# Recognition of Mini-ribonuclease 3 by a designed minibinder

The target was Mini-ribonuclease 3 from Eubacteriales.

Target sequence: MLVAIGAQEARLKNPLVLAYIGDSVYDLYVRTVLVKKSRQQVNALNQRASNVVNARAQAQAVAMLEECLTEEERDIVRRGRNAHPGTVAKNMSVADYKRATGLEALIGYHYLAGNYERLEELMQKIIEKFGV

Starting binder sequence: MSSPEEEIAEFLSEYYPAFRRSFLKLFEYLLEHFEEDGGDDEEALKFLLEAFLKHAKEMEGLYEEGLREKAKKS

Structure prediction before any mutation:
């Protein structure tokens, strides 16, 4: 599997750095699953990917995962959720945006820590939730 | 304090060479586990490659920005 910076160093990173990494990892994972499970054209695949990777979908995903997270994982999610100011300048739900950032921080953490089996376990639960 | 972009650029300035190898291996892993069914293989590969390159290009840009900021402080 892939090598990263290790769990101790990853835990110390700014949660917004973790979320930035997690955004890319989450997006690529979702898109890969879509092509494995679907024989659709690119336009349809892009639409389906959008439905899973948006902030509202991510907020729903992390809420579903909460009960199966370890204390360490809940701490990472909480830190990502609380990393931004409490207000949103546009018509975006503040709660959805913050929870999505929490999910992305969790994904980024596991990726950088090298916890790939746990990462896949969490992603599979998300994939099942959205019927991908 | 520092903006999120500045924090990300600083992270990448230190870790991007190692991270890039890990990110590329993640992409190779995902492609290796891709199941082909014939008629959509080229479209599927294009779909995944475009997403990977978009993310990789963005990260490389922030890495270069982080290196420039680091050089100013040397």
């Amino acid at each position: 599997m892939l090598v990263a910076i290790g769990a101790q160093e990853a835990r110390l990173k700014n949660p917004l750095v973790l979320a930035y990494i997690g955004d890319s990892v989450y997006d690529l994972y979702v898109r890969t699953v879509l092509v494995k499970k679907s024989r659709q054209q690119v336009n349809a695949l892009n639409q389906r990917a959008s439905n899973v990777v948006n902030a509202r979908a991510q907020a729903q995903a992390v809420a579903m995962l909460e009960e199966c997270l370890t204390e360490e994982e809940r701490d990472i999610v909480r830190r990502g959720r609380n990393a931004h100011p409490g207000t949103v300048a546009k018509n975006m739900s503040v709660a959805d945006y913050k929870r999505a950032t929490g999910l992305e921080a969790l994904i980024g953490y596991h990726y950088l820590a090298g916890n790939y089996e746990r990462l896949e376990e969490l992603m599979q639960k998300i994939i099942e939730k959205f019927g991908v | 304090m520092s903006s999120p972009e500045e924090e990300i650029a600083e992270f990448l300035s230190e870790y991007y060479p190692a991270f890039r190898r890990s990110f590329l291996k993640l992409f190779e892993y995902l492609l290796e586990h891709f199941e082909e069914d014939g008629g959509d293989d080229e479209e599927a590969l294009k779909f995944l490659l475009e997403a990977f390159l978009k993310h990789a290009k963005e990260m490389e840009g922030l890495y270069e920005e982080g290196l420039r900021e680091k050089a100013k402080k040397s």

Every statement about binding here rests on computed assessments of predicted structures, with neither structures nor outcomes measured.

## Binder contacts with target Leu2 and the Tyr20–Thr32 stretch

Round 1 introduced p.Lys25Arg + p.Asp40Asn + p.Glu58Leu into the starting binder, which served as the template, meaning the best design so far. Binder Lys25 had rested against target Leu2, Glu58 had grazed target Tyr20, and Asp40, in a binder loop, had no lasting partner. The combination, compared with the template, was predicted to reduce affinity greatly and was discarded. The variant could not be placed reliably on the target, so neither a particular contact nor a single mutation could be blamed.

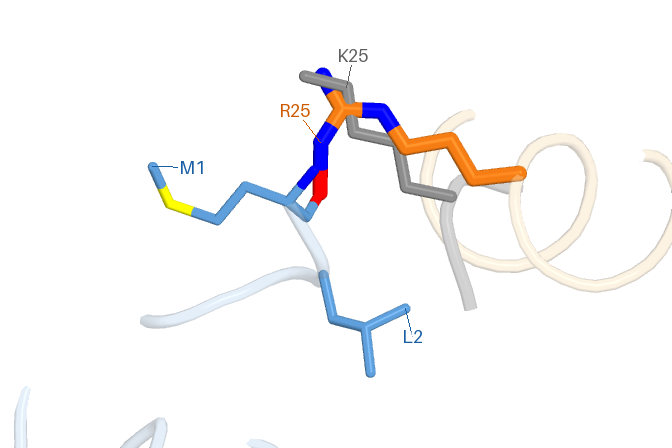
The binder mutation p.Lys25Arg beside target Met1 and Leu2, with the old side chain gray, the new one orange and target residues blue. The close-ups each come from a single predicted structure, whose polar contacts are dashed; the text counts only contacts that most of the models share.

Round 2 combined p.Leu26Phe + p.Asp40Glu + p.His55Trp. Leu26, on the binder's first helix, had lain against target Val25 and Tyr111. His55, on its second helix, had hydrogen-bonded to target Ser24 and Asp27 and touched Leu28. Put simply, these mutations were expected to make the binder stick far less tightly, and the template stood. No dependable binding arrangement emerged. The larger rings may have crowded the interface, although their effects were not separated.

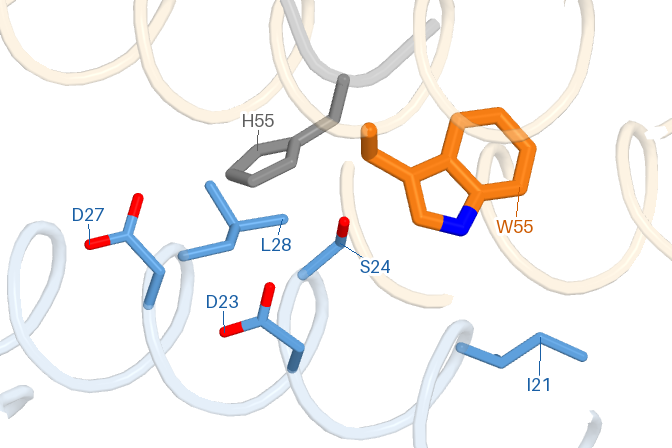
The mutation p.His55Trp near target Ser24, Asp27 and Leu28.

Round 3 tested p.Leu30His alone, at a first-helix position that had contacted target Leu28 and Thr32. The predicted effect on the binder's hold was a loosening, so leucine stayed. The modelled complex was too uncertain to show the histidine's contacts. In this background, a polar ring was perhaps a poorer partner than leucine for a largely nonpolar patch.

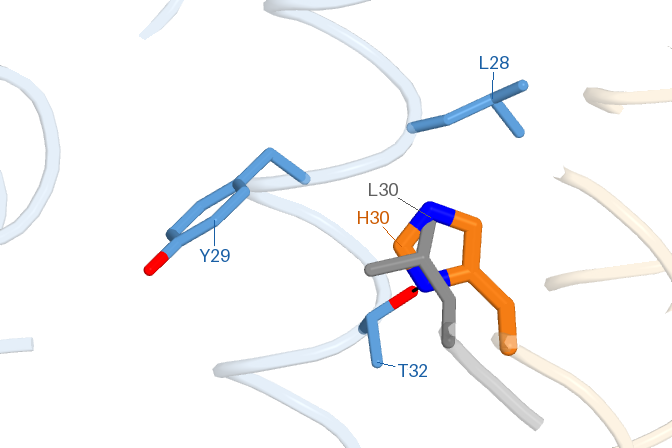
The mutation p.Leu30His with target Leu28, Tyr29 and Thr32.

## Binder rings facing target Ile21, Asp27 and Lys13

Round 4 applied p.Phe11Lys + p.Leu12Met + p.Phe19Leu to the first helix. Binder Phe11 had nestled among target Lys13, Val17, Ile21 and Leu112, while binder Phe19 had met target Ile21, Tyr111 and Leu112. Binder Leu12 had only brushed target Tyr20. Relative to the template, the set was predicted to reduce affinity sharply and was dropped. It yielded no trustworthy complex. Placing a charge in a hydrophobic cluster was a plausible cause, though the accompanying mutations could also have contributed.

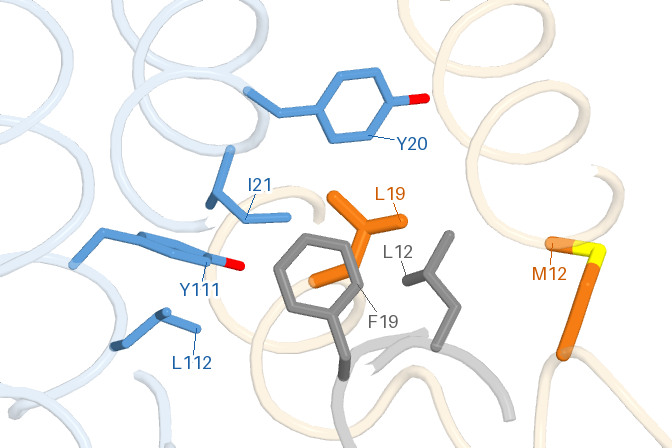
The mutations p.Leu12Met + p.Phe19Leu, overlaid on the template's pose, with target Tyr20, Ile21, Tyr111 and Leu112.

In round 5, p.His55Glu replaced the binder histidine that had hydrogen-bonded to target Ser24 and Asp27. In plain terms, the mutation made the modelled binder stick much less tightly, and it was not kept. Its position on the target was unresolved. Glutamate would have brought a negative charge close to target Asp27 while removing a ring able to donate a hydrogen bond, which probably explained the loss.

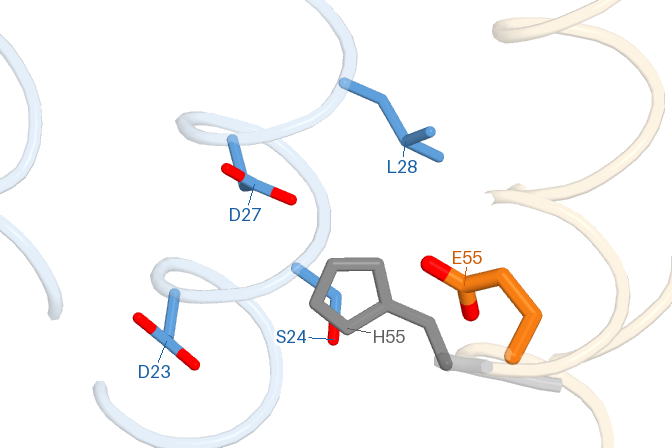
The mutation p.His55Glu, overlaid on the template's pose, near target Asp23, Ser24, Asp27 and Leu28.

Round 6 introduced p.Tyr15Asn. This first-helix tyrosine had leaned on target Ile5, Glu9 and Lys13, with hydrogen bonds to the glutamate and lysine. The computed hold was neither appreciably tighter nor looser, and the template was retained. Binder Asn15 scarcely reached the former partners, while binder Asp37 gained a salt bridge to target Lys36. Either the tyrosine's contacts were dispensable or that distant gain may have offset their loss.

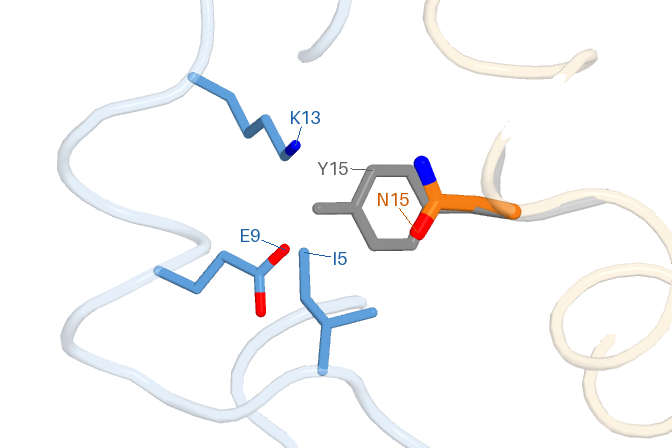
The mutation p.Tyr15Asn beside target Ile5, Glu9 and Lys13.

Round 7 replaced the same tyrosine, with the same target partners, through p.Tyr15Val. Compared with the template, this mutation was predicted to reduce affinity and was set aside. Binder Val15 kept only a faint contact with target Ile5. Since asparagine had been tolerated, loss of the ring alone could not explain the result. A site bordered by charged residues may have preferred a polar group, which tyrosine and asparagine both offered.

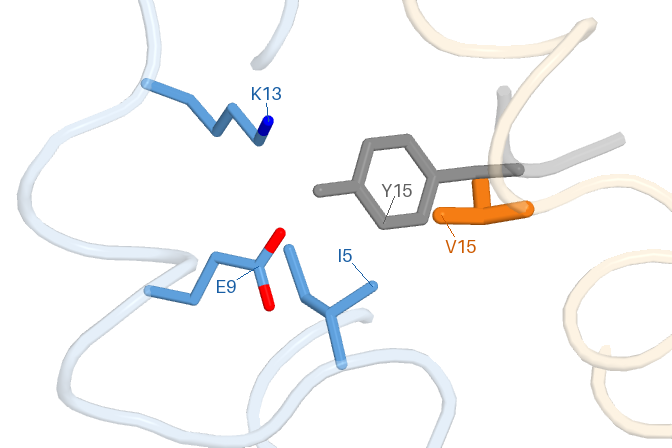
The mutation p.Tyr15Val beside target Ile5, Glu9 and Lys13.

## Hydrophobic surfaces at target Val25, Val17 and Val35

Round 8 examined p.Leu26Glu, where the binder's leucine had sat against target Val25 and Tyr111. Put simply, the binder was predicted to stick far less tightly, and leucine remained. No convincing bound arrangement was found. The likely penalty was that of stripping water from a carboxylate to place it on a nonpolar surface.

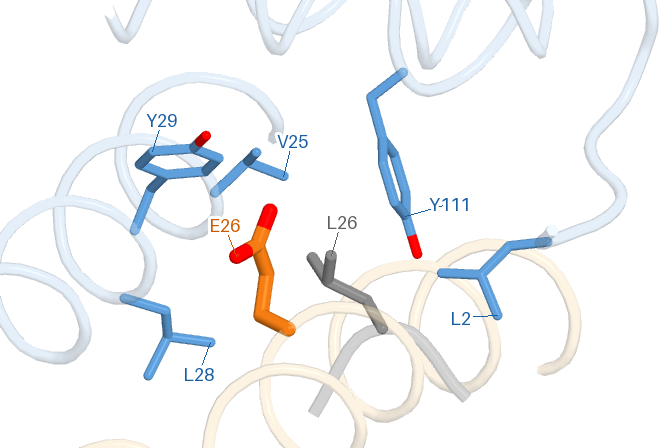
The mutation p.Leu26Glu, overlaid on the template's pose, among target Val25, Leu28, Tyr29 and Tyr111.

Round 9 brought together p.Ile8Leu + p.Asp40Thr + p.Glu58Met. Of these binder residues, only Ile8, early in the first helix, had made substantial contact, with target Val17 and Tyr20. The expected effect was a much looser hold, and the template did not change. With the complex poorly defined, contacts offered no explanation. Leucine's different branching might have mattered, but it was not tested alone.

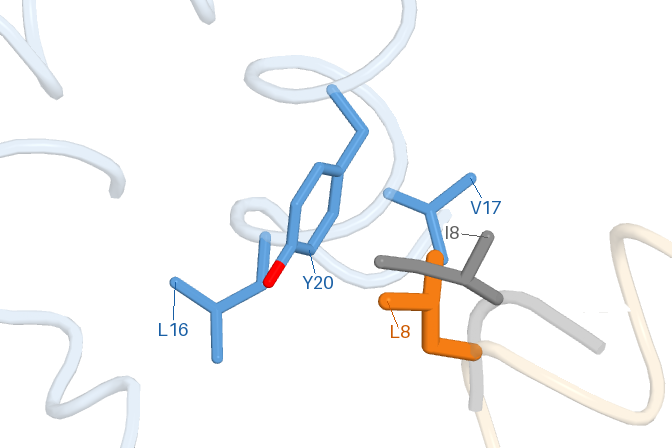
The mutation p.Ile8Leu near target Leu16, Val17 and Tyr20.

Round 10 comprised p.Ser22Tyr + p.Glu35Trp + p.Phe47Asp. On the binder's first helix, Ser22 had hydrogen-bonded to target Tyr111, and Glu35 had just reached target Lys36. On the second, Phe47 had covered target Arg31, Val35, Leu45 and Asn46. Against the template, the mutations were predicted to reduce affinity severely and were rejected. The binder had no reliable placement. Exchanging a broad ring for a short acid could have cost packing, and tyrosine might not have fitted the serine's space.

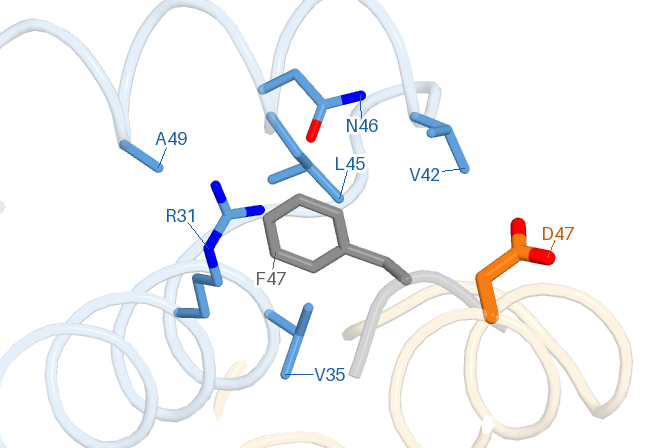
The mutation p.Phe47Asp, overlaid on the template's pose, with target Arg31, Val35, Leu45 and Asn46.

Round 11 tried p.Phe11Leu + p.Phe19Arg + p.Phe34Tyr. Binder Phe11 and Phe19 had shared target Ile21 and Leu112, whereas binder Phe34 had touched target Val35. In short, the variant was computed to stick much less tightly and went no further. Its binding geometry remained uncertain. As in round 4, two neighbouring rings had been removed and a positive charge added, suggesting a need for nonpolar bulk there without singling out either position.

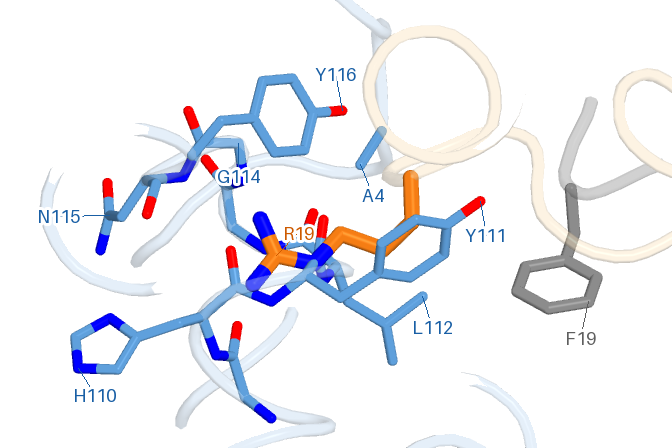
The mutation p.Phe19Arg, overlaid on the template's pose, near target Tyr111, Leu112 and Tyr116.

## The basic edge at target Lys36 and Arg39

Round 12 introduced p.His33Ser late in the first helix, where histidine had made only glancing contact with target Lys36. The predicted effect on the hold was a tightening, and this variant became the template. Binder Ser33 hydrogen-bonded to target Lys36, while salt bridges appeared from binder Asp37 to that lysine and from binder Asp40 to target Arg39. The smaller side chain may have let these polar groups approach one another more closely.

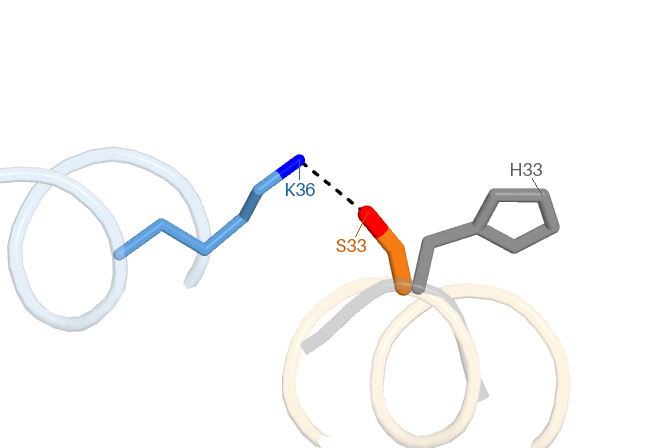
The mutation p.His33Ser beside target Lys36.

Round 13 made p.Asp37Ala one helical turn further on, replacing the aspartate that had paired with target Lys36. Compared with the template, it was predicted to enhance affinity, and it was carried forward alongside p.His33Ser. Binder Ala37 lay against the lysine, although both the salt bridge and the hydrogen bond from binder Ser33 disappeared. Exposed ion pairs often contribute little because water competes for them. Alanine's stronger helix preference and its nonpolar contact may have been worth more.

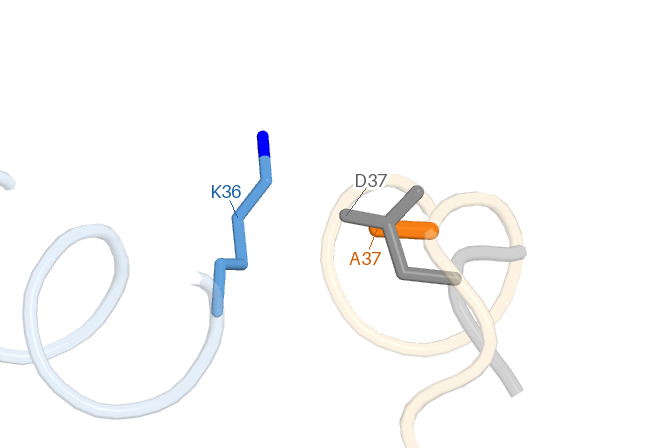
The mutation p.Asp37Ala beside target Lys36.

## The target surface around Thr32 and its flanks

Round 14 combined p.Ser2Thr + p.Leu30His + p.Glu58Lys. Binder Ser2 had no persistent contact, Leu30 now touched target Leu28, Tyr29 and Thr32, and binder Glu58 skimmed target Tyr20. Put simply, the set was predicted to make the binder stick less tightly, and it was not adopted.

Binder His30 kept the leucine's partners and hydrogen-bonded to target Thr32, while binder Lys58 met target Tyr20 and formed a salt bridge with Asp23. Further polar contacts appeared elsewhere, but binder Phe52 and His55 both lost their packing against target Leu28. The added polar bonds apparently failed to repay that central loss.

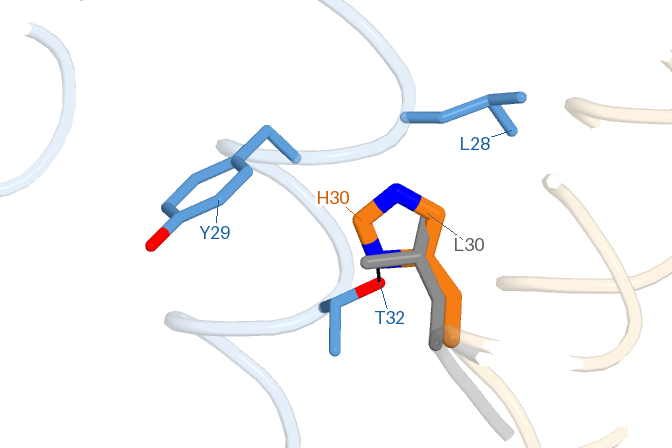
The mutation p.Leu30His among target Leu28, Tyr29 and Thr32.

Round 15 tested p.Leu26Phe + p.Leu30His + p.Ala44Lys. Binder Leu26 had contacted target Met1, Val25 and Tyr111, and binder Leu30 the patch around target Thr32. Ala44, on the binder's second helix, had faced target Val35. The computed hold became far looser, leaving the template in place. No credible complex was obtained. Larger side chains at binder positions 26 and 44 may have obstructed close approach, though neither change was isolated.

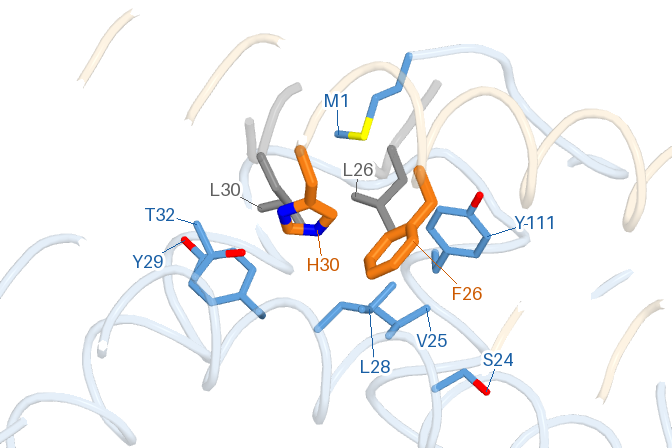
The mutations p.Leu26Phe + p.Leu30His, overlaid on the template's pose, with target Val25, Leu28, Tyr29, Thr32 and Tyr111.

Round 16 joined p.Leu30His + p.Phe47Tyr + p.Met59Phe. Binder Leu30 had the same partners as before. On the second helix, binder Phe47 had rested on target Arg31, Val35, Leu45 and Asn46, and binder Met59 on target Tyr20. Relative to the template, the combination was predicted to enhance affinity, and all three mutations were carried forward.

Binder Tyr47 hydrogen-bonded to target Arg31 and Asn46 while lying against Arg31, Val35, Val42 and Leu45. Binder Phe59 reached beyond target Tyr20 to Ile21 and Ser24, and binder His30 preserved the leucine's contacts. Elsewhere, binder Glu7 engaged target Asn14, binder Ile8 shifted from target Val17 to Ile21, and binder Pro4 left target Leu16. The second-helix rings plausibly helped by adding polar bonds and broader coverage. No mutation could be credited alone, and histidine, given its earlier results, may merely have been tolerated.

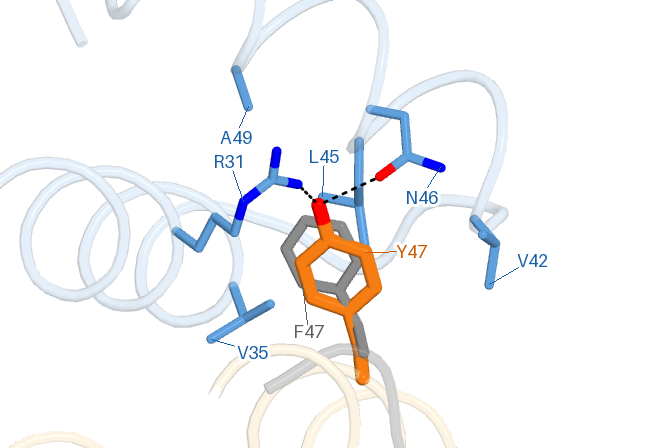
The mutation p.Phe47Tyr with target Arg31, Val35, Val42, Leu45 and Asn46.

Round 17 applied p.Phe11Leu + p.Lys25Ala + p.Ala37Val along the first helix. Binder Phe11 had sat among target Lys13, Val17, Ile21 and Leu112, with binder Lys25 on target Leu2 and binder Ala37 on target Lys36. Simply stated, the variant was expected to stick far less tightly and was discarded. Its contacts could not be assigned with confidence. Leucine may have underfilled the phenylalanine's site, but the other mutations remained possible causes.

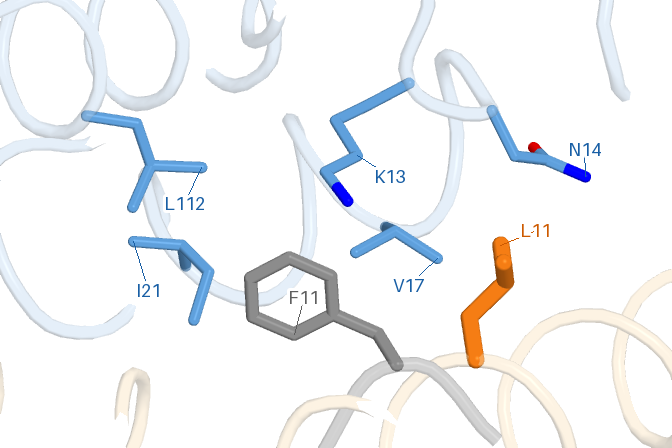
The mutation p.Phe11Leu among target Lys13, Val17, Ile21 and Leu112.

Round 18 introduced p.Leu48Val on the second helix, where leucine had pressed against target Thr32 and Val35. The predicted effect was a much looser hold, so leucine was kept. Binder Val48 reached only target Val35. Binder Arg21, Phe23 and Ala37 lost contact with target Leu2, Leu28 and Lys36, respectively, although binder Pro4 gained target Leu16 and binder Leu26 gained target Leu28. The shorter, β-branched residue probably altered how both helices were seated.

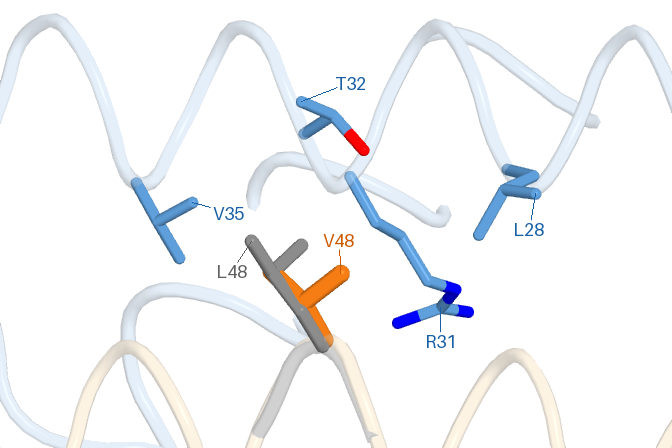
The mutation p.Leu48Val near target Leu28, Arg31, Thr32 and Val35.

## The interface as a whole

The best design was the template from round 16, carrying p.Leu30His + p.His33Ser + p.Asp37Ala + p.Phe47Tyr + p.Met59Phe. Its predicted binding was far better than that of the starting binder, and its interface was modelled with confidence.

Final binder sequence: MSSPEEEIAEFLSEYYPAFRRSFLKLFEYHLESFEEAGGDDEEALKYLLEAFLKHAKEFEGLYEEGLREKAKKS

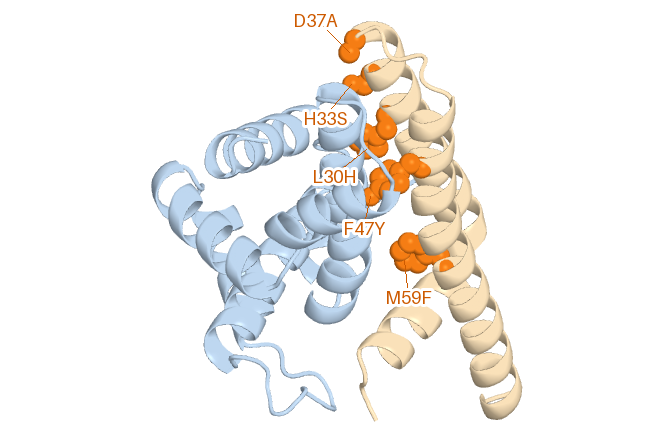
The whole final complex, with the target pale blue, the binder pale orange and side chains that differ from the start as orange spheres.

The predictions favored closely fitted nonpolar side chains along the target surface from Val17 to Val35 and beside Tyr111 and Leu112. Single mutations supported leucine at binder positions 26 and 48, and histidine at 55, opposite target Ser24 and Asp27. Evidence for binder Ile8, Phe11, Phe19, Tyr47 and Phe59 came only from combinations, but pointed to hydrophobic or aromatic bulk, with a hydroxyl at 47 to meet target Arg31 and Asn46. Near target Lys36, small residues were preferred: serine at binder position 33 and alanine at 37. Binder position 15 accepted tyrosine or asparagine better than valine.

The predictions argued against acids at binder positions 26 and 55 and against shortening position 48 to valine. More tentatively, they disfavored replacing the rings at 11 and 19, or gaining polar bonds at the expense of packing on target Leu28.